# Editing an antibody against nucleoid-associated protein WIGBR5260

Our target was nucleoid-associated protein WIGBR5260 from Wigglesworthia glossinidia brevipalpis.

Target sequence: MNKLMKQAQKIQEKMKLIQEEISKLEAIGESGAGLVKIKLNGSRYCNYVKIDNSLLKDKEMLEDLIVAAFNDAIRRISEIQQEKIASVSSSIQIPEGFKMPF

Starting antibody Fv, with heavy (HC) and light (LC) chains each numbered sequentially: VH: QVQLVQSGAEVKKPGASVKVSCKASGYTIAEYKTNWMRQAPGQGLEWMGWIRPQRGRITYADKFQGRVTFTLDTSISTAYMELSRLRSDDTAVYYCARGGKFGDIDYALAIWGQGTLVTVSS VL: DVVMTQSPLSLPVTLGQPASISCRSSQSLQLKPGINLLHWYLQKPGQSPQLLIYEASNRASGVPDRFSGSGSGTDFTLKISRVEAEDVGVYYCMQSIGGRYTFGQGTKLEIK

Here is the predicted structure of the unmutated complex.
Amino acid sequence: MNKLMKQAQKIQEKMKLIQEEISKLEAIGESGAGLVKIKLNGSRYCNYVKIDNSLLKDKEMLEDLIVAAFNDAIRRISEIQQEKIASVSSSIQIPEGFKMPF
Amino acid sequence: QVQLVQSGAEVKKPGASVKVSCKASGYTIAEYKTNWMRQAPGQGLEWMGWIRPQRGRITYADKFQGRVTFTLDTSISTAYMELSRLRSDDTAVYYCARGGKFGDIDYALAIWGQGTLVTVSS
Amino acid sequence: DVVMTQSPLSLPVTLGQPASISCRSSQSLQLKPGINLLHWYLQKPGQSPQLLIYEASNRASGVPDRFSGSGSGTDFTLKISRVEAEDVGVYYCMQSIGGRYTFGQGTKLEIK
């Protein structure tokens, strides 16, 4: 009983640190063969937008490509976070019944 | 086995309307623009416009503005083109084609329907 | 209002000889360096058009390497290095800049 509680406490502390790392991961989404690039972090904040000048005179295409780049960034950040979680989960032994904080 | 299959040939009188269907198979029609073209006998290709499911956007070529209507039924993967107030010079083969995917800049028309002959005669 | 002008409009060619078709636009079709929104189609007799070349120079799937496209900006060329009997038909260029499409008039290729 005391051994299991010590293990669970260590795992919980590691998971908290992993959550903080995951929130800081970054991904760049793209659309239109790179004409729009959007960077999101793991907290879903948008930190960077790059729009090619060729789009500035085509509002309809620009709006479409912005939506597509955001969706691509969301997909990529989710994949990176899942890979990070999987890597960490495989390197630690989780007691039966322990709930993952993420 | 991506393909577009259009409705059969039609004969119409001047002043009537025609509605041509274009059924997509092998892909999700909602992910792409659907373009409409026509070709009068012995003449070149003429773009009529496109419909894009995302953001509900439709573009008509200026020549057809006010006479043509594009609609889309995603539940049966079918696009429609309706041309009203028909004239004898609307006699043509009408084509649908798959245009660009939402989020891409590649607008090539890689997949075409077989064409629908519409004859307008008195 | 992009106008596409093809030349020649009629192109009789001897089997096995090269052919060249020009397409000129009234404004630049260059989206960015290396990307031109100009496409080539072949309509064989009695058939729907088929894509040959996309974005000026990329062959579509299944298109023989005797077909090549080149050019940028306003001037584009389709070349057939050795014309074969199956190449007979009408060739169209099409621009796609700004989401409004325009075809050239067509070039009818025939075997002499």

Every structure and outcome here was predicted by computation, with designs judged at the binding interface; nothing was measured.

## 1. LC I97F

The first variant carried LC I97F, in CDR-L3, and predicted binding was essentially unchanged. The new aromatic ring rested against target K57. The starting antibody could not be placed reliably on the target, so we had no earlier contacts to compare. The start remained the working design.

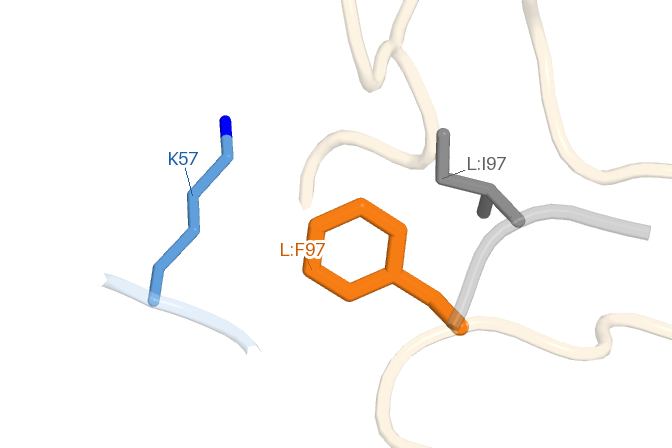
LC I97F beside target K57, with the old side chain in gray, the new one in orange and the target in blue. Here and below, any dashes link polar atoms that lie close in one sampled model; the text follows the consensus of the predictions, so the two can differ.

## 2. HC R57N and LC K32V

Pairing HC R57N in CDR-H2 with LC K32V in CDR-L1 made the antibody less likely to bind, by the model. Both edits removed a positive charge, which may have mattered, but neither antibody had a dependable placement to confirm it.

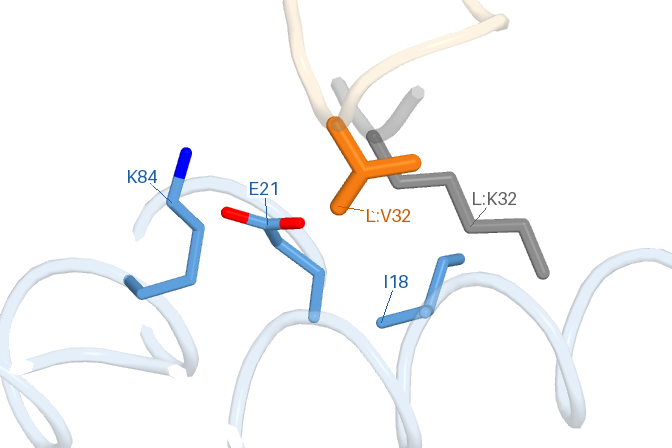
LC K32V with target I18, E21 and K84, the old binder superimposed on the new pose.

## 3. HC R57K

Next came HC R57K alone, which left predicted binding about where it was. Lysine preserved the positive charge, and the binding geometry remained uncertain. We stayed with the starting design.

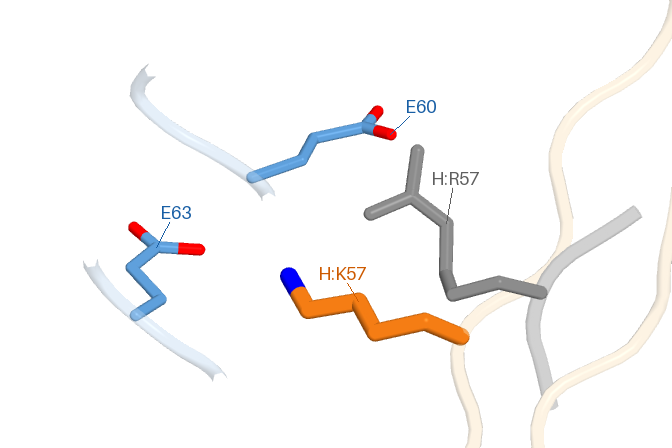
HC R57K with target E60 and E63.

## 4. HC R55H and HC R57L

The variant with HC R55H and HC R57L underperformed in silico. Again there were no trustworthy contacts to read. It gave up two CDR-H2 arginines, hinting, as variant 2 had, that positive charge was useful.

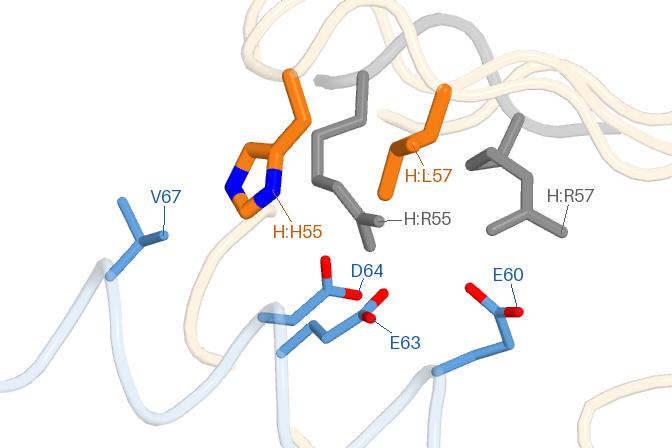
HC R55H and HC R57L with target E60, E63, D64 and V67.

## 5. HC F102Y, HC D104S and LC K32V

Together, HC F102Y, HC D104S and LC K32V were predicted to diminish binding. In CDR-H3, a ring gained a hydroxyl and an acid became neutral, while CDR-L1 lost a lysine. Without a reliable complex, we could not assign the loss to any one edit.

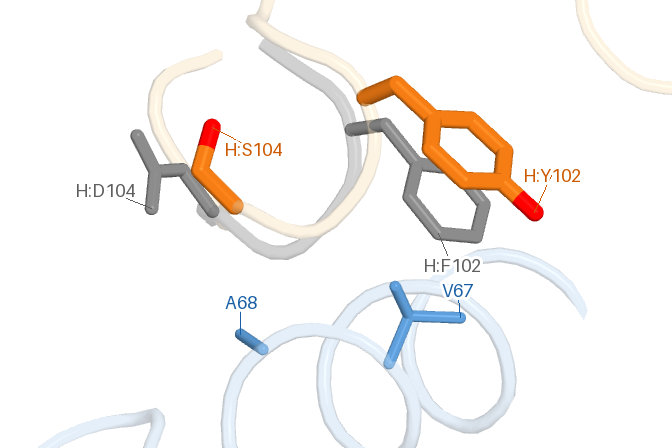
HC F102Y and HC D104S with target V67 and A68, the old binder superimposed on the new pose.

## 6. HC D104S, LC S96T and LC I97F

With HC D104S, LC S96T and LC I97F, predicted binding improved, and this became the working design. Unlike the start, it had a credible placement. LC F97 lay against target K57 and D58, LC T96 grazed target D58, and HC S104 just reached target L65.

Removing an aspartate may have eased repulsion from an acidic surface. But remember that HC D104S also appeared in the unsuccessful variant 5, and LC I97F alone was neutral, so the credit belonged to the combination.

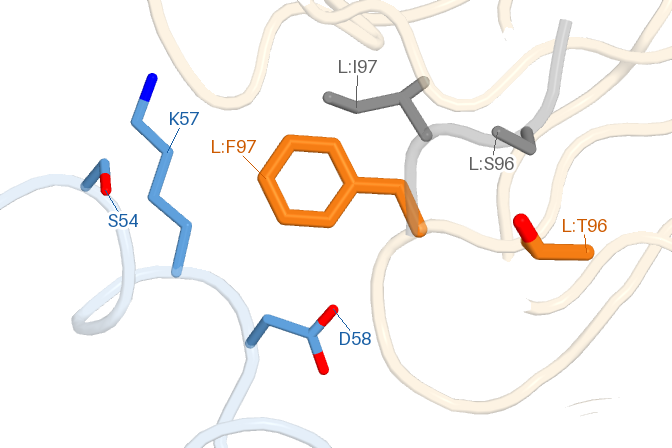
LC I97F and LC S96T with target S54, K57 and D58.

## 7. HC T59N

HC T59N, in CDR-H2, performed about as well as the working design in silico and was not kept. The threonine had brushed target E60; the asparagine found no consistent partner. Nearby, HC R55 gained salt bridges to target E63 and D64, while HC R57 lost its bridge to E63. Those shifts may have cancelled out.

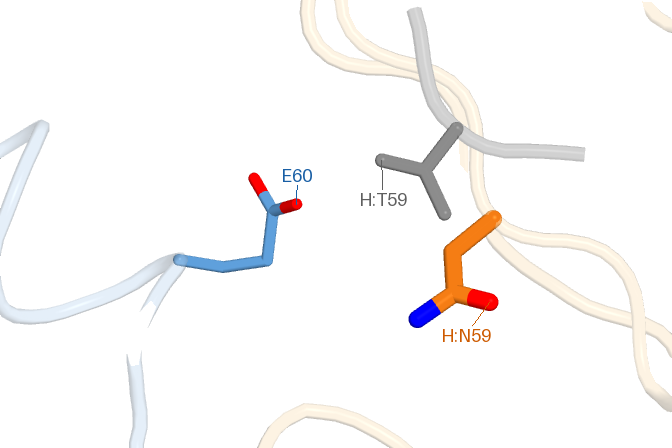
HC T59N with target E60.

## 8. HC I105L and LC R100P

Combining HC I105L with LC R100P was expected to reduce affinity. HC I105 had packed against target M61, whereas LC R100 had no stable target contact, and the variant could no longer be placed reliably. Leucine's different branching might have spoiled the packing, or proline might have distorted CDR-L3.

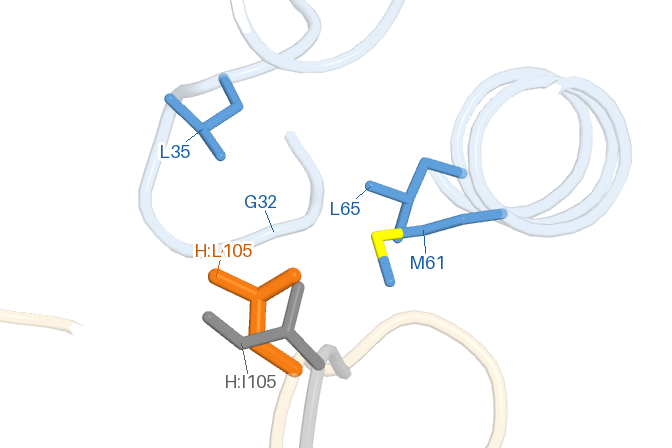
HC I105L with target G32, L35, M61 and L65.

## 9. HC F102L, HC I105V and LC G99V

Predicted binding was reduced by HC F102L, HC I105V and LC G99V. Beforehand, HC F102 sat against target D64, V67 and A68, HC I105 met target M61, and LC G99 skimmed target D58 and E60. Afterward, the geometry was uncertain. Shrinking two hydrophobic side chains plausibly loosened the fit against the target helix, though replacing glycine could also have crowded the LC loop.

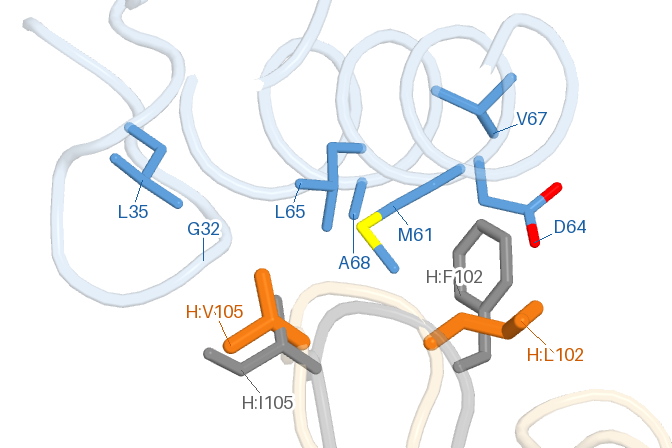
HC F102L and HC I105V with target G32, L35, M61, D64, L65, V67 and A68.

## 10. HC G103N, LC G98L and LC G99R

This variant replaced three glycines, through HC G103N, LC G98L and LC G99R, and was far less likely to bind, by the model. Consider what the backbone had been doing. At HC G103 it hydrogen-bonded to the backbone of target G32, and at LC G98 to target D58, with LC G99 lightly touching target D58 and E60.

No convincing complex remained. Glycine permits tight turns and close approaches, so adding side chains probably disrupted at least one of these loops.

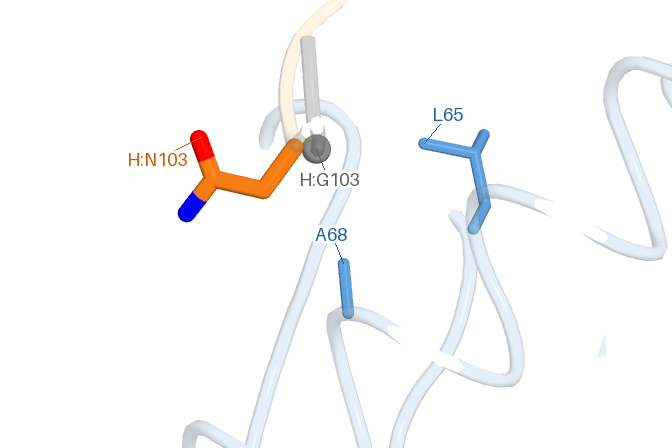
HC G103N with target L65 and A68.

## 11. HC R57K

HC R57K returned, now on the working design from variant 6, and outperformed it in silico. The edit was carried forward. Lysine kept arginine's salt bridge to target E63. Meanwhile, HC R55 gained packing against target E63 and bridges to E63 and D64, although HC K33 lost its bridge to D64.

The slimmer lysine perhaps gave HC R55 room to engage. Notice that the same edit was neutral in variant 3: its value depended on the surrounding sequence.

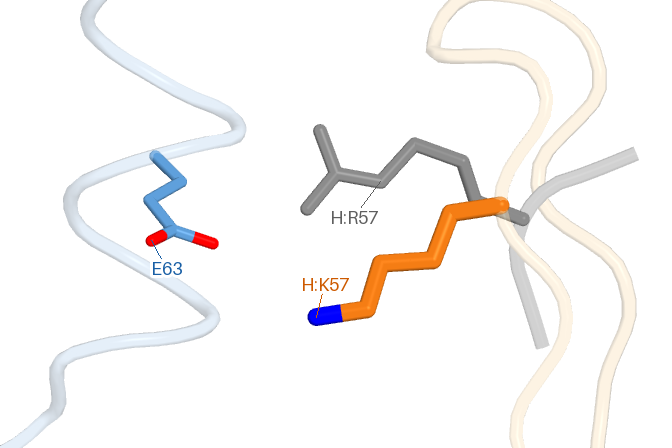
HC R57K with target E63.

## 12. HC R52N and LC T96Y

Adding HC R52N and LC T96Y was predicted to boost binding, and both joined the working design. HC R52 had formed a salt bridge with target D64, which asparagine only grazed. HC K33 regained its bridge to D64, while HC K57 lost its bridge to target E63. At LC 96, tyrosine extended a light touch on target D58 to E60 and D64 as well.

Perhaps the cluster of positive HC side chains became less crowded, or the larger ring filled a gap. Neither edit was tested alone.

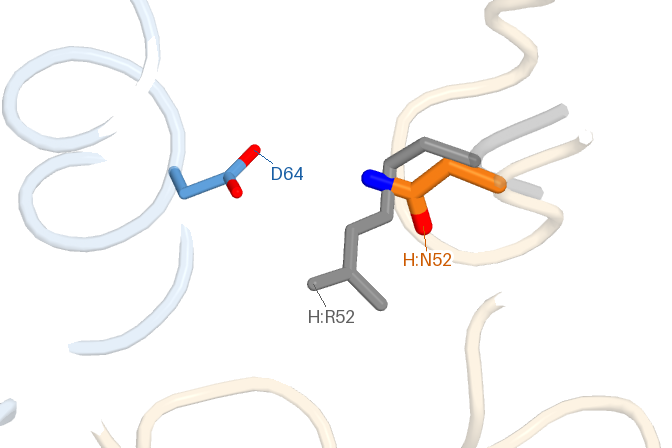
HC R52N with target D64.

## 13. HC R55K

The single edit HC R55K was expected to reduce affinity, so the arginine stayed. Lysine preserved the salt bridges to target E60, E63 and D64. However, arginine had also packed against target E63, D64 and V67, and lysine packed only against D64. Charge alone was apparently insufficient here; arginine's longer reach and flat guanidinium group probably covered the helix better.

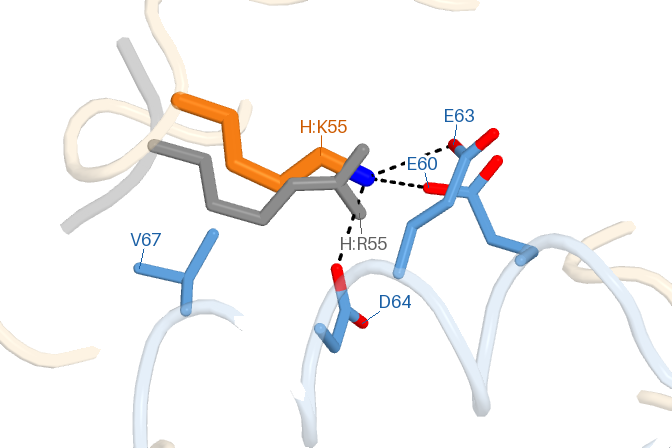
HC R55K with target E60, E63, D64 and V67.

## 14. HC K33F and HC Y107R

With HC K33F and HC Y107R, predicted binding held roughly steady, and neither was adopted. In CDR-H1, phenylalanine traded lysine's salt bridge to target D64 for a glancing contact. In CDR-H3, arginine picked up a bridge to D64 while packing against target M61, as tyrosine had.

In effect, the charge seemed to have moved between loops. HC K57 also regained its bridge to target E63, and LC Y96 gained packing and a hydrogen bond with target D58, yet these brought no net predicted benefit.

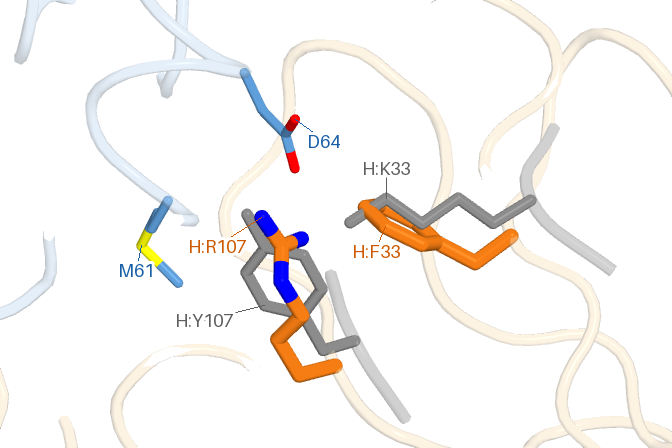
HC Y107R and HC K33F with target M61 and D64.

## 15. HC R55E, HC G103I and HC Y107L

The variant carrying HC R55E, HC G103I and HC Y107L underperformed by a wide margin in silico. It had no reliable placement, leaving only the old contacts as clues. Glutamate would probably be repelled by target E60, E63 and D64, the partners of HC R55. Isoleucine could have disturbed the backbone hydrogen bond from HC G103 to target G32, and leucine could have weakened the packing of HC Y107 against target M61.

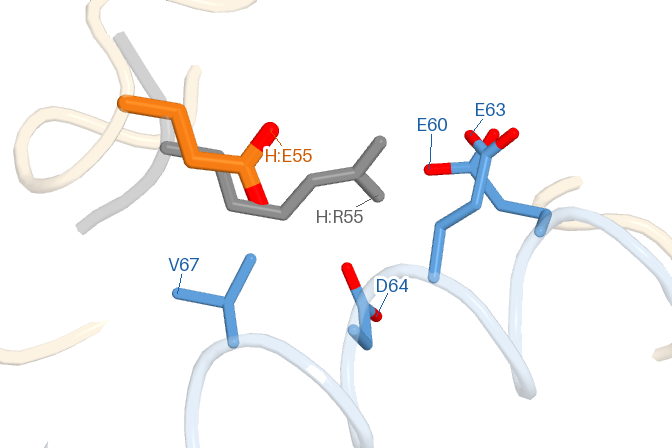
HC R55E with target E60, E63, D64 and V67, the variant superimposed on the earlier design's pose.

## What the predictions favored

Variant 12 was the best overall, differing from the start by HC R52N, HC R57K, HC D104S, LC S96Y and LC I97F. By the model, it was far more likely to bind than the start, although confidence in its interface was only moderate.

Final sequence: VH: QVQLVQSGAEVKKPGASVKVSCKASGYTIAEYKTNWMRQAPGQGLEWMGWINPQRGKITYADKFQGRVTFTLDTSISTAYMELSRLRSDDTAVYYCARGGKFGSIDYALAIWGQGTLVTVSS VL: DVVMTQSPLSLPVTLGQPASISCRSSQSLQLKPGINLLHWYLQKPGQSPQLLIYEASNRASGVPDRFSGSGSGTDFTLKISRVEAEDVGVYYCMQYFGGRYTFGQGTKLEIK

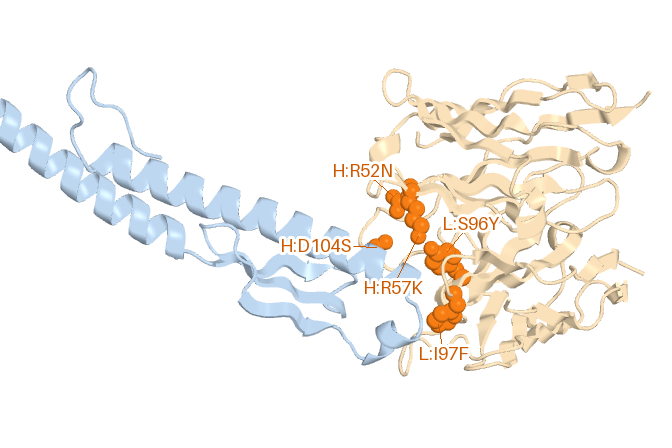
The whole final complex, with the target pale blue, the binder pale orange and side chains that differ from the start as orange spheres.

So what did this target want? First, the predictions favored well-placed positive charge against its acidic residues: arginine at HC 55 for target E60, E63 and D64, supported by lysines at HC 33, HC 57 and LC 32 for target D64, E60 and D52, respectively.

Second, they favored bulky packing groups. HC F102 covered target D64, V67 and A68; HC Y107 and LC L31 met target M61; HC W50 lay against target E60; and LC F97 rested on target D58.

Third, they favored close backbone approaches, with HC G103, LC G98 and LC Q30 hydrogen-bonding to target G32, D58 and K57, respectively.

The most direct warning was against replacing HC R55, even with lysine. From combined edits, where individual blame stayed uncertain, the predictions also argued against putting acids opposite the acidic helix, removing the charges at HC 57 and LC 32, reshaping HC F102 and HC I105, and adding side chains to the interface glycines.